Researcher: How can a binder cover a site where greasy side chains lie among charged ones, without burying a charge that has no partner? The target is a ferrous iron transporter FeoA-like domain-containing protein from Austwickia, and the binder is a nanobody, numbered sequentially.

Target: MPCSKTPLPLAEMPLGVSHTLDSVTVVDGPRRRLSELGLRPGARLTVLRRTAGGGRIVSVDGSRIALDAQITHQLTGYAREATA

Starting nanobody: DVQLVESGGGLVQPGGSLRLSCAASGRTFSGYEMGWFRQAPGKEREFVVAINWRGSTEDAVSLEGRFTISRDNAKNTVYLQINSLRPEDTAVYYCASSNVQLVGADDYSELFDYWGQGTLVTVSS

Predicted complex (target, then binder):
Amino acid sequence: MPCSKTPLPLAEMPLGVSHTLDSVTVVDGPRRRLSELGLRPGARLTVLRRTAGGGRIVSVDGSRIALDAQITHQLTGYAREATA
Amino acid sequence: DVQLVESGGGLVQPGGSLRLSCAASGRTFSGYEMGWFRQAPGKEREFVVAINWRGSTEDAVSLEGRFTISRDNAKNTVYLQINSLRPEDTAVYYCASSNVQLVGADDYSELFDYWGQGTLVTVSS
């Protein structure tokens, strides 16, 4: 198989690693709230911790956002790699 | 520090309406997520509705839109309008605040830092 970058769901992102948001498949009101808080394609985010229900707390542009488990599977992004 | 004081609870008849108020003191709450929770006798505390600093709201799906939150930042006050009251709405209603913004319906009670003492709403049968 050719080696290529594959975006990760937010639910699979390791803690403390900066990612660039690629896609948002969330719909309805939650999508609007994400956009208001800066979670749009191209945004830089870092997962800070996991919550008991399978959700995550992320940092975006200095704000902390709690996302439930369902939403964490509907956001994908790429790790921001260090250049060699 | 922030103190939250609820008011407006009481005895109401089924089908009635009630407006609860939550006054915040200490720091301004304009940058905080504000929310309402309730706890019926013998049940766990449950999320009702929340409002962010820009006025966007999120409510528990099971409540079918009967609960409306609003905020008046000039008065440092948050309101809960409860319509079409049913006996199962009998509970202690709590106002709460958080510096973490919420998206999606999850058990977020652990994420709220400041809580009021609650106001009792009783819906007669």
């Amino acid at each position: 198989m050719p080696c290529s970058k594959t975006p990760l769901p937010l639910a699979e992102m390791p803690l403390g690693v900066s990612h660039t948001l690629d896609s948002v498949t969330v719909v309805d009101g939650p999508r609007r709230r994400l956009s208001e808080l800066g979670l749009r394609p191209g945004a830089r985010l870092t997962v800070l911790r996991r919550t008991a229900g399978g959700g995550r707390i992320v940092s975006v542009d200095g704000s902390r956002i709690a996302l439930d488990a369902q939403i964490t599977h509907q956001l994908t992004g790429y790790a921001r790699e260090a250049t060699a | 520090d922030v103190q939250l004081v609820e008011s407006g609870g009481g005895l109401v008849q089924p089908g009635g309406s009630l407006r609860l108020s939550c006054a915040a003191s200490g720091r301004t709450f304009s940058g905080y997520e504000m929310g309402w929770f309730r706890q019926a006798p013998g049940k766990e505390r449950e999320f009702v509705v929340a409002i962010n600093w820009r006025g966007s709201t999120e409510d528990a799906v099971s409540l079918e839109g009967r609960f409306t939150i609003s905020r008046d930042n000039a008065k440092n006050t948050v309101y809960l309008q409860i319509n079409s009251l049913r006996p199962e709405d009998t509970a202690v209603y709590y106002c709460a605040s958080s510096n973490v913004q919420l998206v999606g319906a999850d058990d977020y009670s652990e994420l709220f830092d400041y809580w009021g003492q609650g106001t009792l709403v009783t819906v007669s049968s």

Modeller: All structures and outcomes here are computational estimates, and none has been measured. The starting nanobody has no reliably predicted binding position.

Researcher: What happens with binder changes S56→Y in the CDR2 loop and V103→D in CDR3?

Modeller: The pair is predicted to be deleterious. It adds a ring and puts a charge in place of a hydrophobic group, but neither sequence docks convincingly, so contacts offer no explanation.

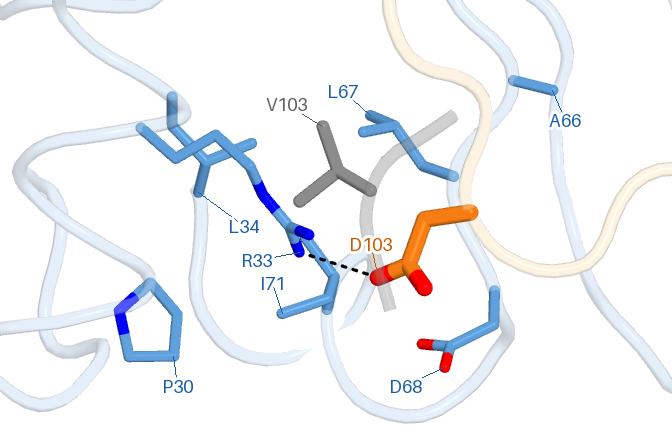
V103→D near target R33, L34, L67 and I71, with the old side chain gray, the new one orange and target residues blue. These views use one predicted model apiece and draw its polar contacts as dashes; the discussion ignores those that don't recur across predictions.

Researcher: And Q101→E, D106→Y and Y108→L, all in CDR3?

Modeller: These are predicted to be neutral, although a defined pose appears. E101 forms a salt bridge with target R33, lies against L37 and I65, and pairs its backbone with R64 and A66. Y106 finds no lasting partner, and L108 only grazes target T51 and A52. The starting sequence remains the parent.

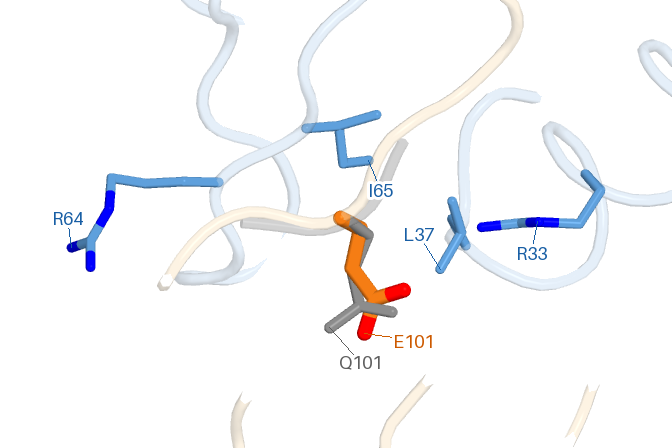
Q101→E beside target R33, L37, R64 and I65.

Researcher: What about V100→A with G104→D in CDR3?

Modeller: That design is inferior by the score. It trims a hydrophobic side chain and replaces a flexible glycine, and its placement stays too uncertain to say which matters.

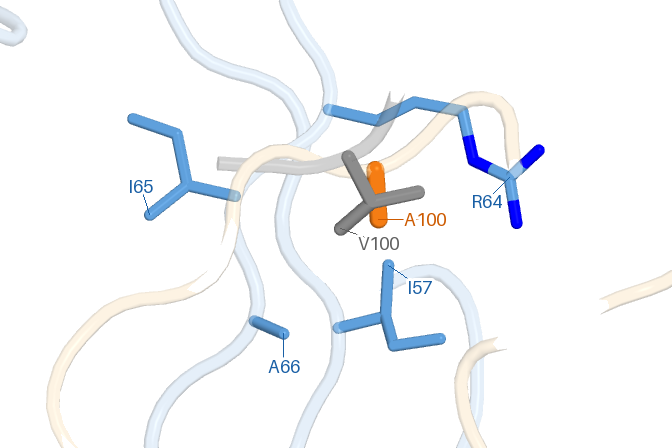
V100→A with target I57, R64, I65 and A66.

Researcher: How do N52→M in CDR2, and V100→P and L111→F in CDR3, fare?

Modeller: They are predicted to destabilize the complex. Proline removes a backbone hydrogen-bond donor, a possible cost, but no trustworthy pose supports that inference.

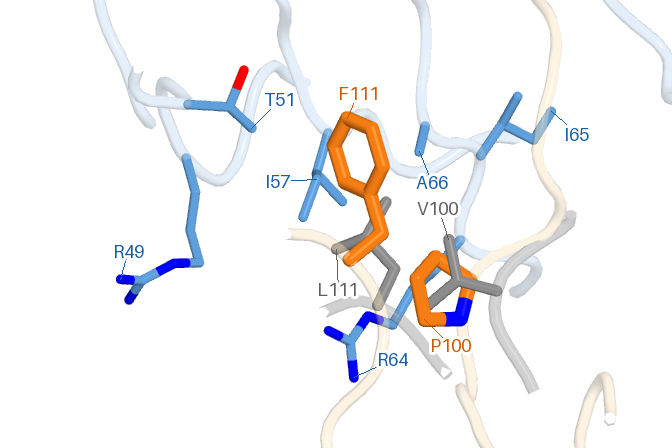
V100→P and L111→F near target T51, I57, R64 and A66.

Researcher: Suppose CDR3 takes L102→T and E110→R?

Modeller: The predicted effect is deleterious. One position turns polar and the other reverses charge, again without a dependable interface to interpret.

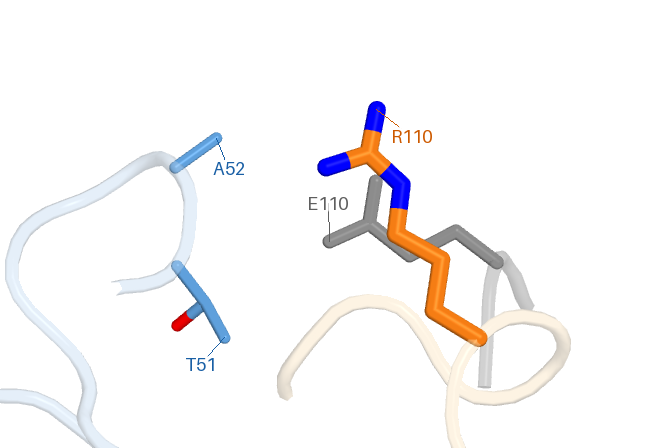
E110→R beside target T51 and A52.

Researcher: And L102→I alone?

Modeller: It is far superior by the score and becomes the parent sequence. CDR3 now settles along the target's R64–L67 strand. Binder Q101, V103 and G104 form backbone hydrogen bonds with that stretch or adjoining D68, while V100, V103 and L111 cover hydrophobic surface. I102 itself only brushes target R33 and A66, so the benefit may be indirect. Isoleucine branches close to the backbone and may favor an extended shape suited to strand pairing.

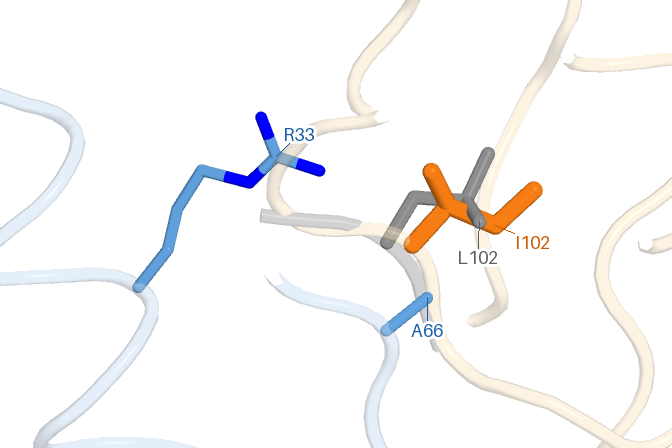
L102→I beside target R33 and A66.

Researcher: What do A105→K and Y108→W in CDR3 do to that parent?

Modeller: Together they are predicted to be neutral, and the parent stays. Where A105 grazed target D68, K105 bonds to it through the backbone. Y108 had no steady partner, whereas W108 covers target A66, L67 and D68. Binder E33 also gains a salt bridge with target R33, but G104 loses its backbone bonds, which may offset the gains.

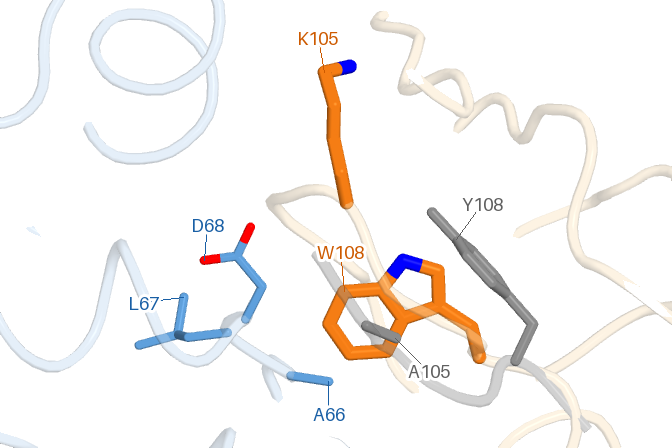
Y108→W and A105→K with target A66, L67 and D68.

Researcher: What about Q101→M, G104→F and E110→L?

Modeller: These are predicted to be strongly deleterious. In the parent, Q101 rests on target L37 and pairs with R64 and A66, G104 pairs with A66 and D68, and E110 hydrogen-bonds to R49 and A52. The new design has no reliable pose. A ring may crowd the backbone pairing at 104, and leucine cannot reproduce glutamate's side-chain bond to A52.

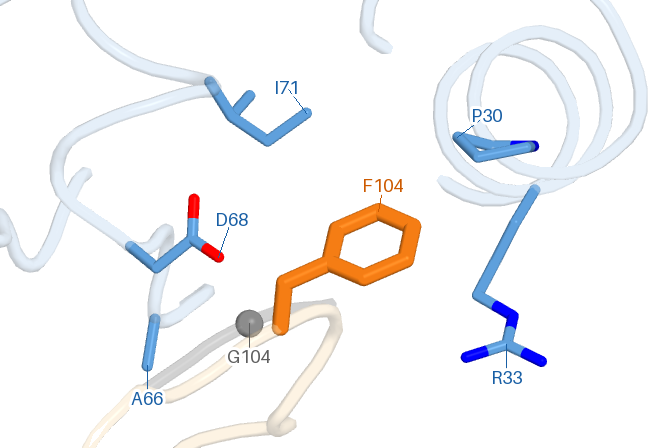
G104→F near target R33, A66, D68 and I71.

Researcher: And N52→I with I102→E and D107→E in CDR3?

Modeller: That design is far inferior by the score and loses its defined placement. All three original residues touch the target only lightly, so contacts explain little. Giving up I102 may undo its effect on loop shape, though that change is not isolated.

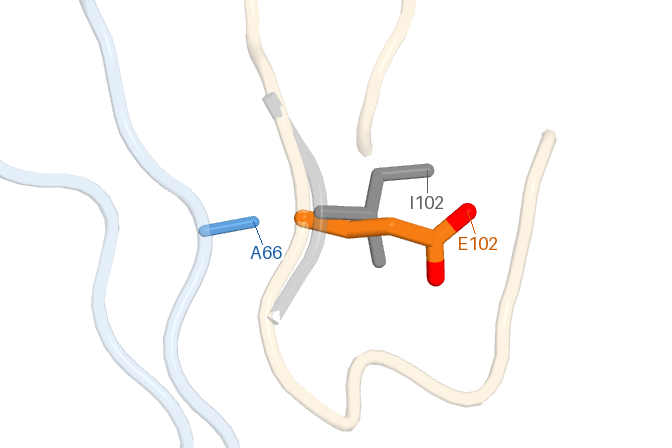
I102→E beside target A66.

Researcher: How does the site take Q101→W and V103→W?

Modeller: The pair is predicted to destabilize the complex severely. V103 fits against target L34, L67 and I71 and bonds to the A66 backbone, close to where Q101 meets L37. With the tryptophans, no convincing pose remains, suggesting too much bulk between the target's helix and strand.

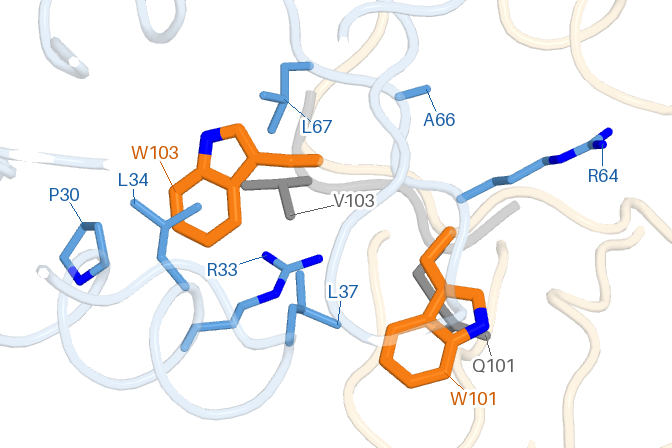
V103→W and Q101→W among target L34, L37, A66 and L67.

Researcher: What about V100→Y with E110→R?

Modeller: The prediction is strongly deleterious, and the docking becomes uncertain. V100 sits against target I57, R64, I65 and A66, where tyrosine may be too large. E110 lies on target T51 near R49, so arginine could bring like charges together. Either could be responsible.

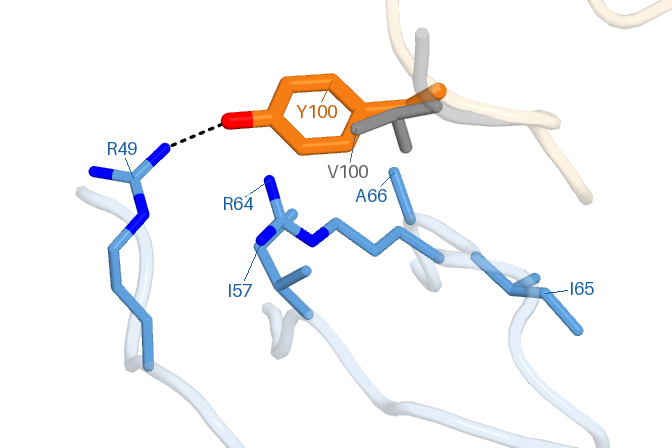
V100→Y near target I57, R64, I65 and A66.

Researcher: And I102→V with D106→E?

Modeller: This design is far inferior by the score, though it keeps a pose. V102 gains a backbone bond to target R33, and residue 106 moves from target G53 to D68 and A69. G104 loses its backbone pairing, and E110 its bond to R49. Placing glutamate against D68 may be costly. Valine also branches near the backbone, so that feature alone does not guarantee a good outcome.

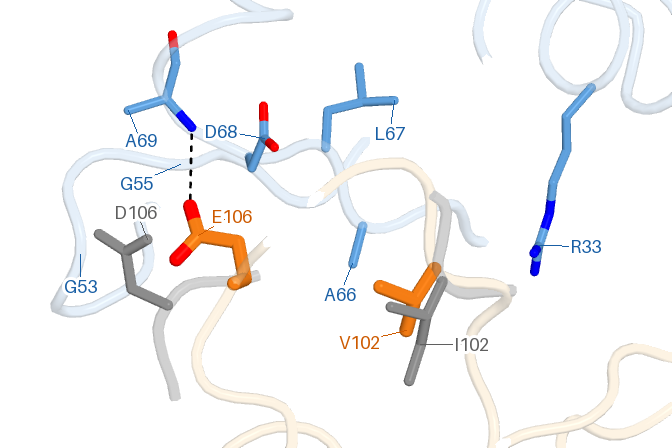
D106→E and I102→V with target R33, G53, D68 and A69.

Researcher: What does S56→M do by itself?

Modeller: It is predicted to be neutral and is not kept. Serine has no steady contact, while methionine reaches target R33. Its flexible chain can lie along arginine's hydrocarbon portion, but that apparently adds little here.

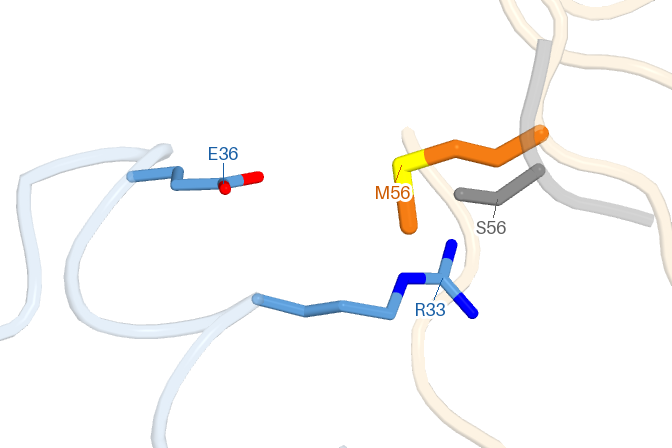
S56→M beside target R33 and E36.

Researcher: How about N52→H, G104→Y and E110→L?

Modeller: They are predicted to destabilize the complex greatly, leaving no dependable pose. N52 only skims target R33, whereas G104 and E110 both make hydrogen bonds in the parent. An aromatic at 104 again accompanies leucine at 110, so their costs cannot be separated.

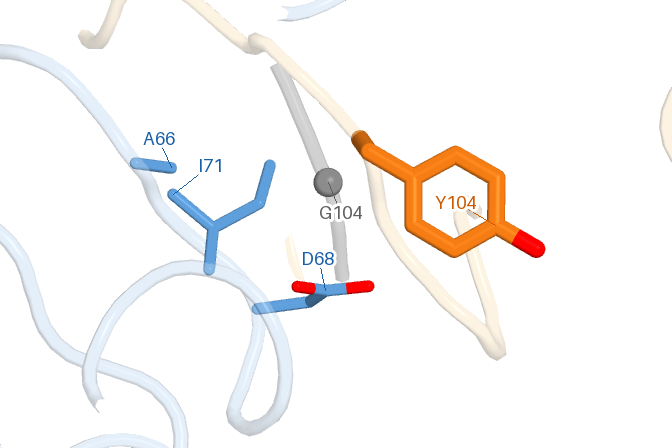
G104→Y near target A66, D68 and I71.

Researcher: And S56→M together with Y108→W and L111→I?

Modeller: The combination is predicted to be beneficial and becomes the parent sequence. Positions 56 and 108 go from lacking steady partners to covering new surface. M56 lies against target R33 and E36 and bonds to R33 through its backbone, while W108 covers A66, L67 and D68. I111 keeps leucine's contacts with target I57 and A66. G104 loses its pairing, but V103 picks up the D68 backbone. M56 and W108 each appeared in neutral designs, so the gain may come from I111 or from the combination.

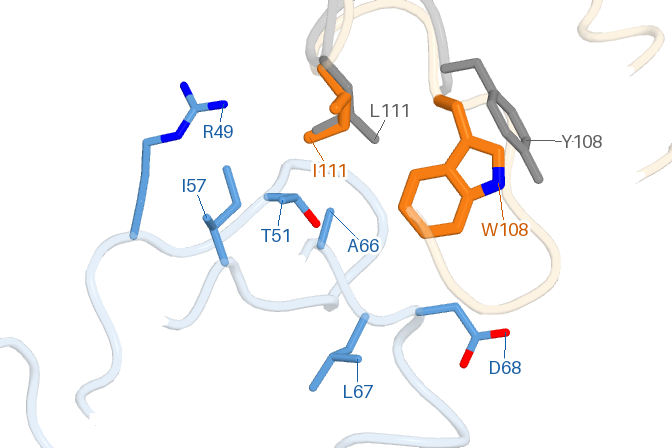
L111→I and Y108→W with target I57, A66, L67 and D68.

Researcher: What follows from T57→E in CDR2 with V100→L?

Modeller: The design is inferior by the score. Binder residue 57 gives up its light touch on target R33, and M56 and E58 lose their packing on that helix. L100 meets target I57 and R64 but leaves valine's partners I65 and A66. G104 regains a bond to A66, which apparently does not compensate.

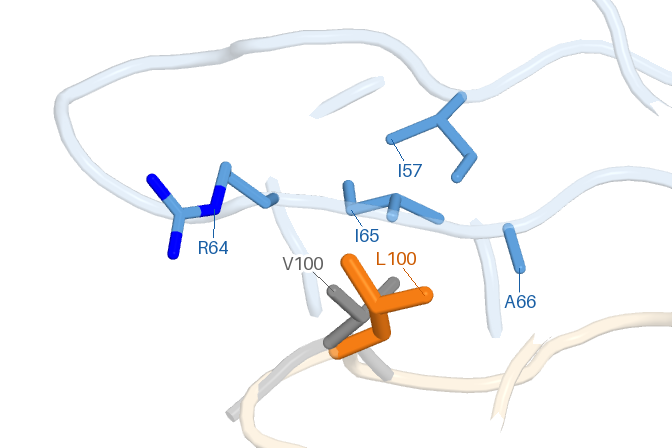
V100→L with target I57, R64, I65 and A66.

Researcher: And T57→I with A105→K?

Modeller: These are predicted to stabilize the complex and are carried forward. Binder I57 makes a backbone hydrogen bond to target R33, which threonine only grazed. K105 retains alanine's backbone bond to target D68. Lysine's charge could suit that acidic neighbor, but no salt bridge is modelled, and neither change can take sole credit.

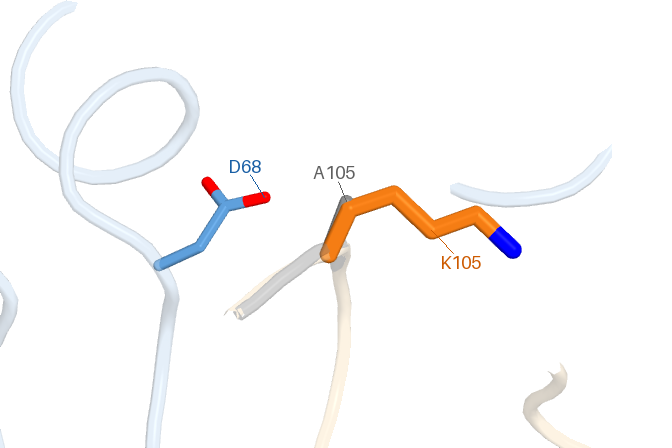
A105→K beside target D68.

Researcher: Which design is best overall?

Modeller: That last one, which is far superior to the start by the score and has a confidently predicted interface. It carries S56→M, T57→I, L102→I, A105→K, Y108→W and L111→I.

Final nanobody: DVQLVESGGGLVQPGGSLRLSCAASGRTFSGYEMGWFRQAPGKEREFVVAINWRGMIEDAVSLEGRFTISRDNAKNTVYLQINSLRPEDTAVYYCASSNVQIVGKDDWSEIFDYWGQGTLVTVSS

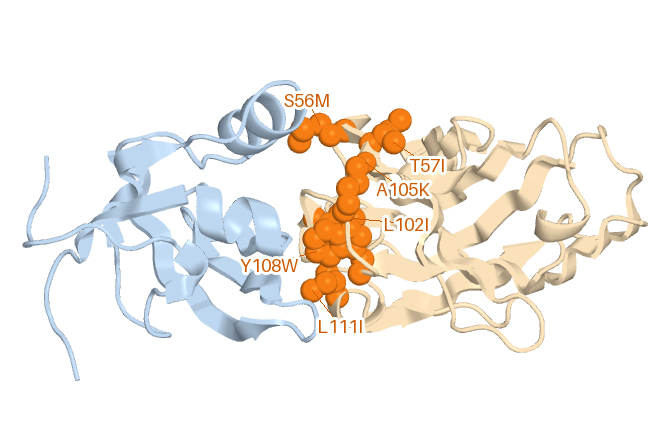
The final complex, with the target pale blue, the binder pale orange and the changed side chains as orange spheres.

Researcher: So what does this target want from a binder?

Modeller: The predictions favor a CDR3 that pairs its backbone with target R64, A66 and D68 through binder Q101 and V103. They favor compact valines at 100 and 103 against the hydrophobic surface, with isoleucine at 102, the only change shown to help alone. Around that core, W108 and I111 provide hydrophobic cover for the strand, K105 bonds to D68, and E110 bonds to the A52 backbone. In CDR2, M56 covers target R33, E36 and L37, while binder I57 and E58 hold R33 with a backbone bond and a salt bridge.

The predictions disfavor aromatics at 100, 101, 103 and 104, and replacing E110 with leucine or arginine, although all of these come from combined changes. Extra contacts alone do not ensure stronger predicted binding, especially when backbone pairing is lost.